# Mutating a minibinder against dihydroneopterin triphosphate 2'-epimerase

The starting design was a 69-residue helical minibinder set against bacterial dihydroneopterin triphosphate 2'-epimerase. All structures and outcomes here were computed, and no affinity was measured.

Target sequence: MGTIKLKKIRARTIIGCMGIERVEKQDILINLEVKYDSTKASLSDNVEDSLNYKDLEGKVVEFVENSDFHILERLSRAILEFILQDSRIKWSSIEIEKPKALKFCDTVSYSITSDDI

Starting binder: GDPELDRLLEEIVEKIRRGEYSEEELVRLAREIRERWPIGRNFEYIMRYVRERLSEEDARYALNIIFFG

Folding the sequences together gives this model.
Amino acid sequence: MGTIKLKKIRARTIIGCMGIERVEKQDILINLEVKYDSTKASLSDNVEDSLNYKDLEGKVVEFVENSDFHILERLSRAILEFILQDSRIKWSSIEIEKPKALKFCDTVSYSITSDDI
Amino acid sequence: GDPELDRLLEEIVEKIRRGEYSEEELVRLAREIRERWPIGRNFEYIMRYVRERLSEEDARYALNIIFFG
């Protein structure tokens, strides 16, 4: 079982409960880990046997940028539920950061794994 | 809901229910859905529609195709 890590995926989405947050997109950072059976790809050196991480990145960004969840917990869970419909993905972990959400810290984030859903 | 999204979702569901389909046919329908309806905004609707109408195993198969096929 191999792990692909997509670090600091940049996206803009509607997230939050405040009035302005319902109409203005905010920058977020997504850290995503997925596990799949990489044995065949690791032996064959054939890209067609691998999980395409460019495609995964694109699908996650498209999903997120066309969503309007209120809280990080729901957005994070929705992304996991979405990507886990790909039967090759056996386990996943996500962390979503809102780097400019708070005055007194650099970022706030929420993390969840497929074990928790 | 959107009647045209419903029509395409129902076509996928019915084909799976009847067992009279090729995977290519389902992939073609799924791609039309993805092209016309952003998955992020429609995620909960699509998940609910399929899960209410198919067994757990068949719903997992259908959703894999709809989202990633």

The binder sat on a largely helical surface, mainly using its third and fourth helices. From helix 3, Ile39 and Phe43 covered the target's Phe63 and Phe82, while Arg41 and Glu44 formed salt bridges with target Asp68 and Arg74. From helix 4, Phe67 and Phe68 also met Phe82, and Leu63 and Asn64 lay against target Gln85.

Each round mutated the baseline, meaning the best design up to that point.

## Round 1: F43W

After F43W, the binder showed a large loss in predicted affinity. Its Phe43 had nestled against target Phe63, Ala78, Glu81 and Phe82, whereas the tryptophan variant could not be placed reliably. The larger indole probably did not fit that space.

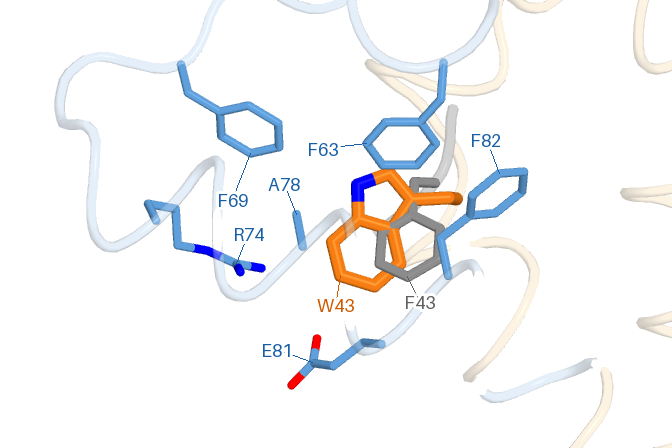
F43W beside target Phe63, Phe69, Arg74, Ala78, Glu81 and Phe82, with the old side chain gray, the new one orange and target residues blue. Dashes in these pictures mark polar contacts in a single prediction; the description keeps to bonds found in a majority of the models.

## Round 2: R60K

In the R60K variant, predicted recognition of the target was about equal to the baseline's. Arg60, on binder helix 4, had only grazed target Leu84, and lysine made no lasting contact. Swapping positive residues at the periphery apparently mattered little, and arginine stayed.

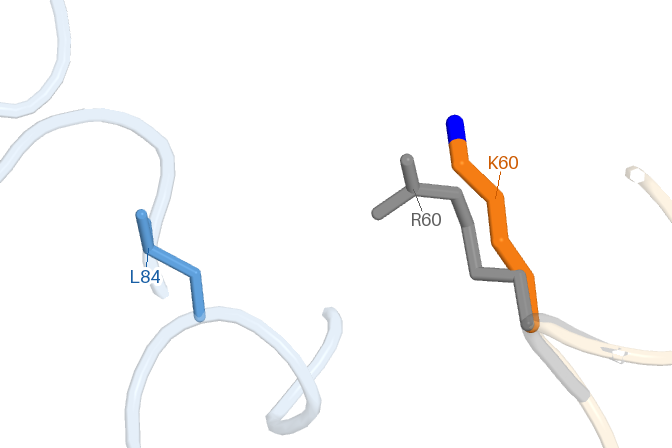
R60K beside target Leu84.

## Round 3: F67I

For F67I, modelled binding was much weaker than the baseline's. The binder's Phe67 had rested on target Phe82 and Gln85, and with isoleucine no dependable placement emerged. Hydrophobicity alone seemed insufficient, perhaps because a shorter, branched side chain could not replace the flat ring.

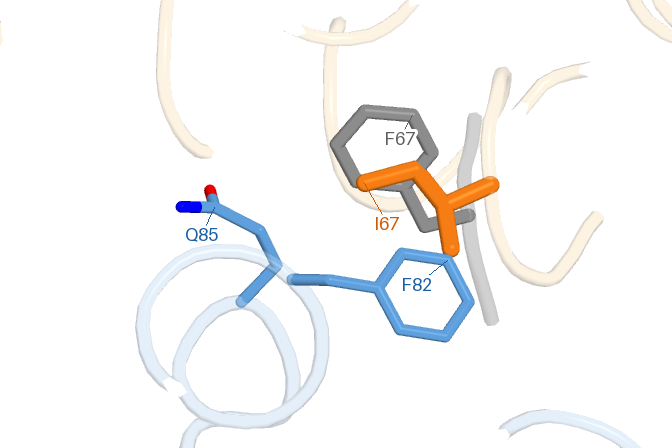
F67I beside target Phe82 and Gln85.

## Round 4: E44Q

Following E44Q, the binder was expected to hold the target about as tightly as the baseline did. Glu44's salt bridge to target Arg74 gave way to a hydrogen bond and packing with the same arginine. This suggested that the negative charge was dispensable, though the mutation was not kept.

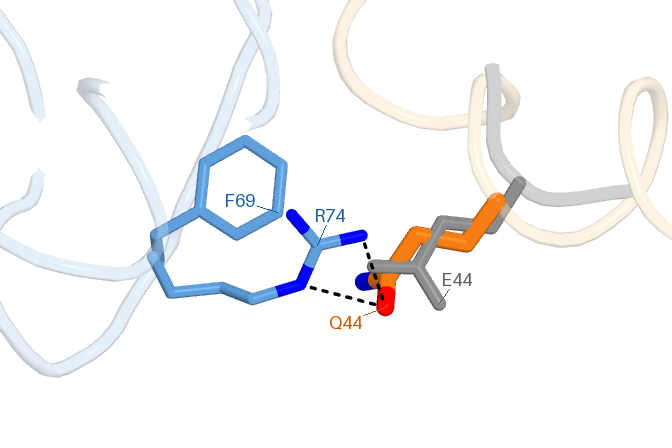
E44Q beside target Phe69 and Arg74.

## Round 5: E44V

Introducing E44V brought an improvement in predicted binding. Valine gave up the salt bridge to target Arg74 and settled against Phe69, in a target loop. Since polar glutamine had changed little, the benefit plausibly came from this nonpolar contact rather than from removing the charge. E44V entered the baseline.

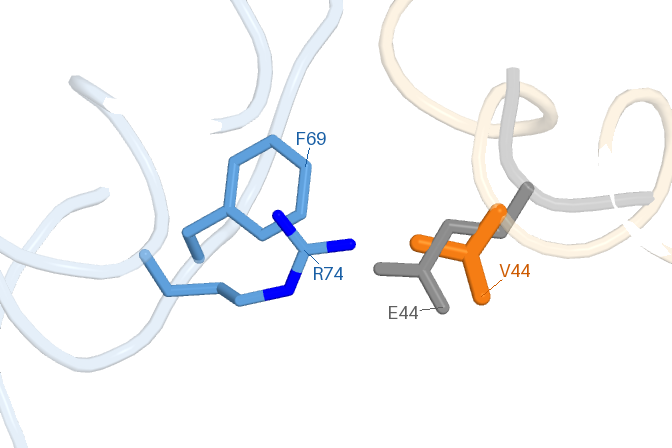
E44V beside target Phe69 and Arg74.

## Round 6: M47V

After M47V, computed affinity fell far below the baseline's. Met47 had reached from binder helix 3 to target Gln85, but valine made no consistent contact. It was probably too short to span the gap.

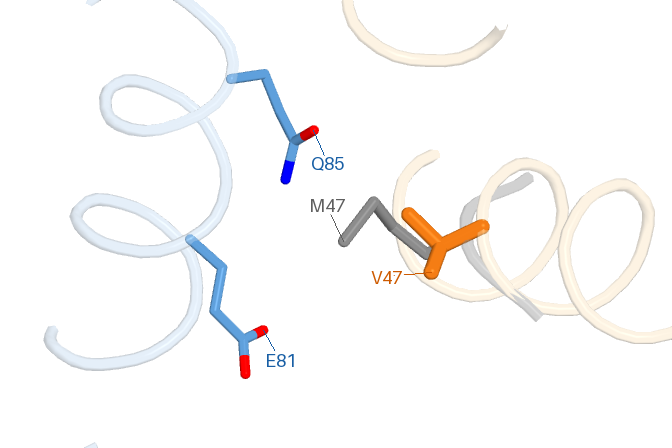
M47V beside target Glu81 and Gln85.

## Round 7: I65L

In the I65L variant, predicted recognition was poorer than in the baseline. Neither side chain at this helix 4 position steadily touched the target. Elsewhere, binder Arg60 gained a hydrogen bond to the backbone of target Leu84, and binder Phe68 lost contact with Asp86. A small shift of the helix might have been responsible.

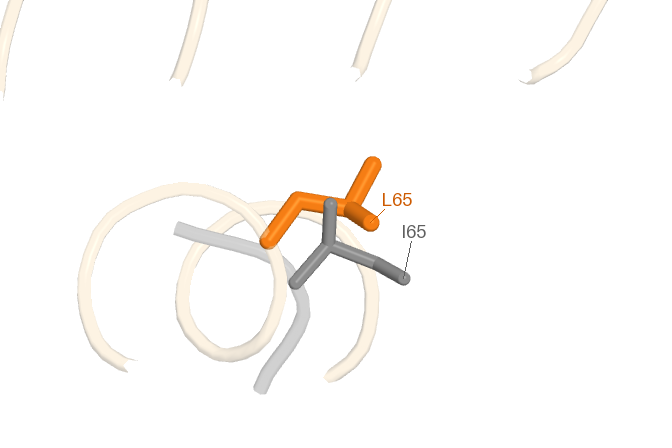
I65L, with no target residue close enough to draw.

## Round 8: R41K+F43L+L63R

With R41K+F43L+L63R, modelled binding was far weaker than the baseline's, and the complex had no trustworthy arrangement. Binder Arg41 had bridged to target Asp68 and shared a backbone hydrogen bond with Asn66, Phe43 had covered the aromatic patch, and Leu63 had met Gln85. Removing a ring or adding a charge at the interface could each have hurt, but the effects could not be separated.

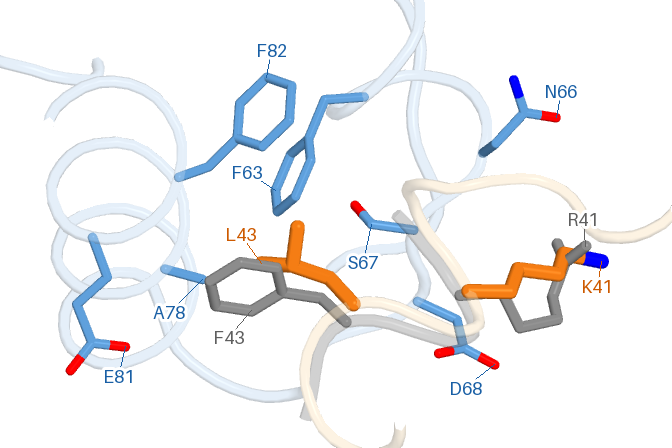
F43L and R41K, with the variant laid onto the earlier design's pose, beside target Phe63, Asn66, Ser67, Asp68, Ala78, Glu81 and Phe82.

## Round 9: L63A

Following L63A, the binder was expected to hold the target much less tightly. Alanine still touched target Gln85, as leucine had, so the contacts did not explain the drop. Leucine's bulk may have buried more surface or supported neighbouring binder side chains.

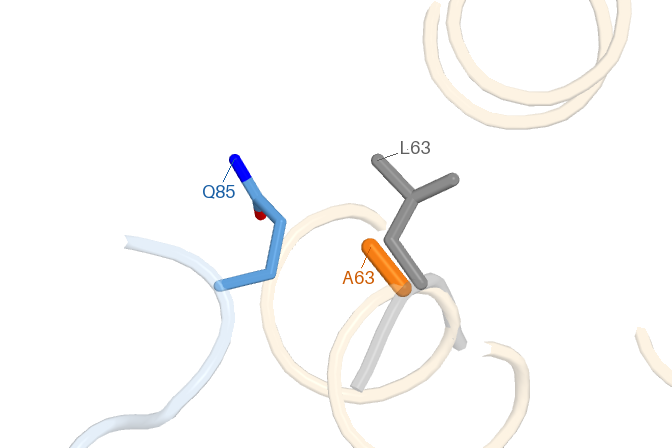
L63A beside target Gln85.

## Round 10: F68Q

Introducing F68Q caused a steep decline in predicted binding. The binder's Phe68 had lain against target Lys59, Phe82, Gln85 and Asp86. Glutamine kept touching Gln85 and Asp86 and formed hydrogen bonds with Lys59 and the backbone of Phe82, but binder Met47 and Leu63 both came away from Gln85. The new polar bonds apparently could not make up for the lost packing.

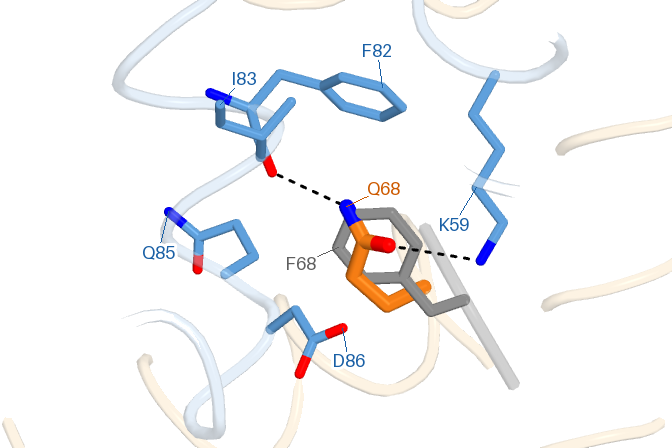
F68Q beside target Lys59, Phe82, Ile83, Gln85 and Asp86.

## Round 11: W37Y+M47F+I65L

After W37Y+M47F+I65L, the binder showed a gain in predicted affinity, and all three mutations entered the baseline. Binder Phe47 leaned on target Glu81, whereas methionine had reached Gln85. Loop position 37 and helix position 65 had no steady target contact before or after.

A ring against the aliphatic part of Glu81 was one plausible explanation, but M47F was never tested alone. I65L had been unfavorable by itself, so it was either outweighed or behaved differently in this combination.

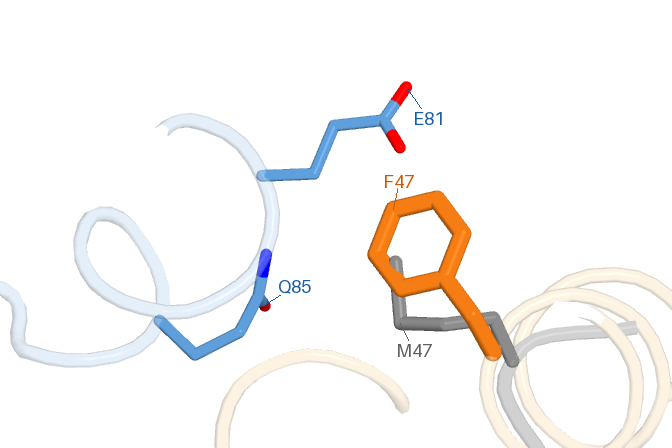
M47F beside target Glu81 and Gln85.

## Round 12: N64D

In the N64D variant, predicted recognition was far poorer than in the baseline. By this stage, binder Asn64 was hydrogen-bonded to the backbone of target Gln85, a residue that aspartate only brushed. Aspartate lacks the amide group that can donate to a backbone carbonyl, and its charge may also have clashed with target Asp86.

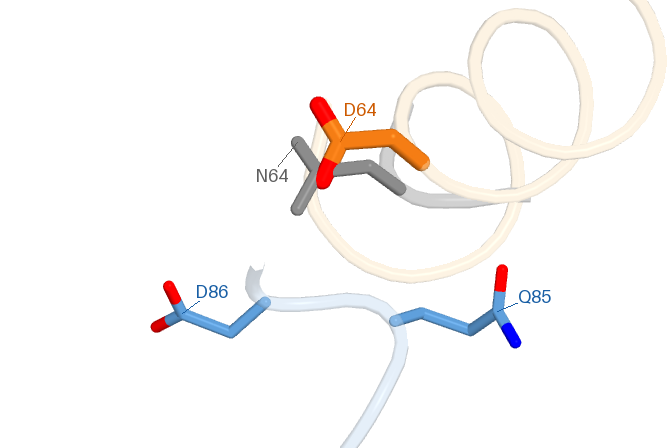
N64D beside target Gln85 and Asp86.

## Round 13: G69A

For G69A, modelled binding was stronger than the baseline's, and the mutation was carried forward. Neither residue at the binder's C-terminus made a persistent target contact, so the cause was unclear. Alanine, being less flexible, may have steadied the end of helix 4 next to Phe68.

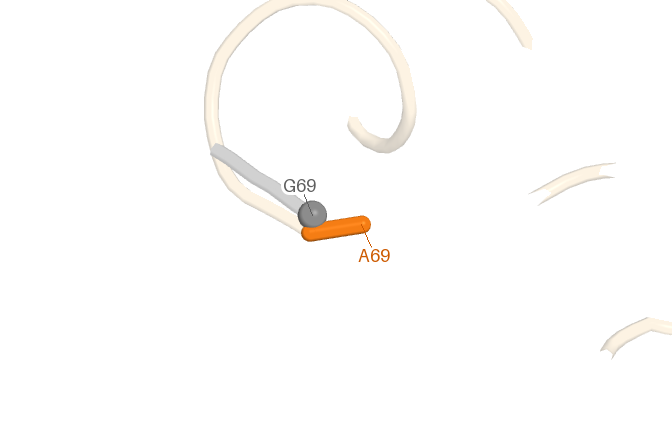
G69A, with no target residue close enough to draw.

## Round 14: F43Y+R60Q+L63I

Following F43Y+R60Q+L63I, the binder was expected to hold the target far less tightly, and its position became uncertain. Binder Phe43 had occupied its usual patch, while Leu63 had rested on target Gln85 and Arg60 had skimmed it. A tyrosine hydroxyl in that patch or isoleucine's different branching could have disturbed the fit, but no mutation was isolated.

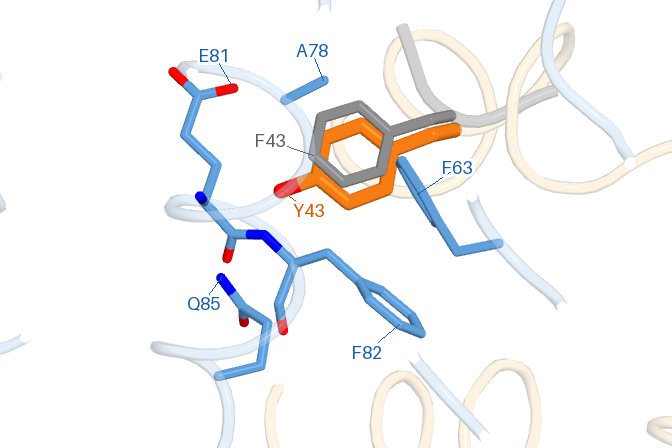
F43Y beside target Phe63, Ala78, Glu81, Phe82 and Gln85.

## Round 15: P38A+F67Q+F68Q

Introducing P38A+F67Q+F68Q produced a large decline in predicted binding, and the binder sat differently. Its Pro38 had touched target Asn66, and both phenylalanines had met Phe82 and Gln85. Now Ala38 and Gln68 had no stable contacts, while Gln67 hydrogen-bonded to the Asn66 backbone and lay against Asp68. Losing both rings probably unmoored helix 4, consistent with rounds 3 and 10.

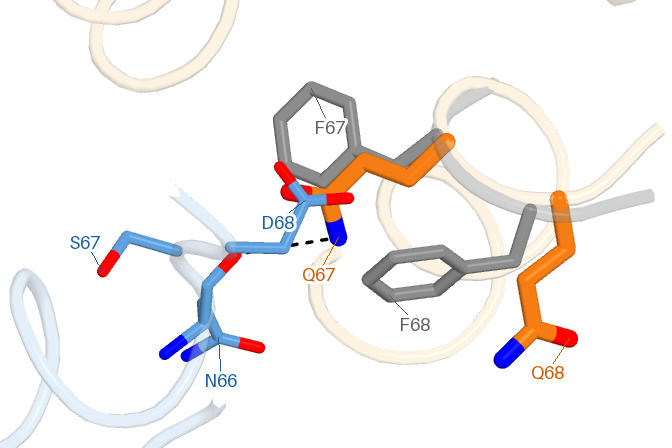
F68Q and F67Q, with the old binder laid onto the new pose, beside target Asn66, Ser67 and Asp68.

## Round 16: P38D+F43V+F47H

After P38D+F43V+F47H, computed affinity was far below the baseline's, with no credible docking arrangement. The mutations altered the binder residues facing target Asn66, the aromatic patch and Glu81 all at once. Smaller or more polar side chains likely packed less well, though the individual contributions remained unknown.

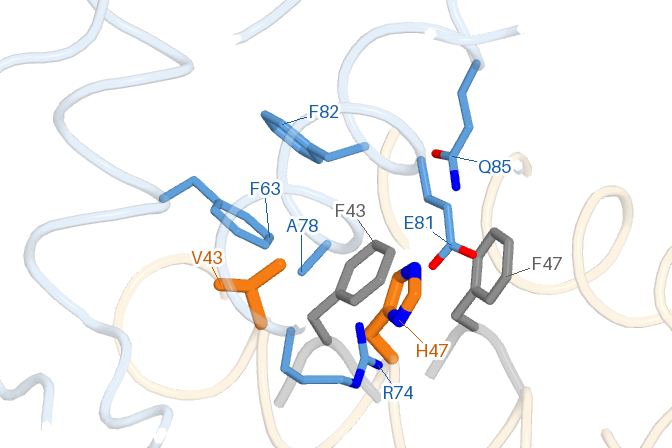
F43V and F47H beside target Phe63, Arg74, Ala78, Glu81, Phe82 and Gln85.

## The resulting design and what the target wants

The best design came from round 13 and carried W37Y+E44V+M47F+I65L+G69A. Its predicted binding was far better than the starting design's, and its interface was modelled with confidence.

Final binder: GDPELDRLLEEIVEKIRRGEYSEEELVRLAREIRERYPIGRNFVYIFRYVRERLSEEDARYALNLIFFA

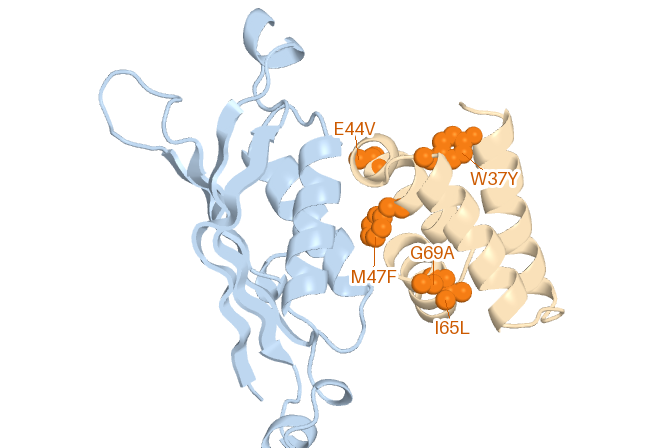
The whole final complex, with the target pale blue, the binder pale orange and side chains that differ from the start shown as orange spheres.

The predictions favored phenylalanine at binder positions 43, 67 and 68, gathered around target Phe82, with Phe43 also covering Phe63. Binder Ile39 shared that surface but was never varied. Around this core, they favored valine at 44 against target Phe69, leucine at 63 against Gln85, and asparagine at 64 for its hydrogen bond to the Gln85 backbone. Position 47 seemed to need a long or bulky nonpolar side chain, and alanine was preferred to glycine at 69.

They argued against enlarging Phe43 to tryptophan, giving up the rings at 67 or 68, shortening 47 or 63, and placing a negative charge at 64. Overall, the modelled target rewarded well-fitted nonpolar packing, while the salt bridge to its Arg74 was expendable.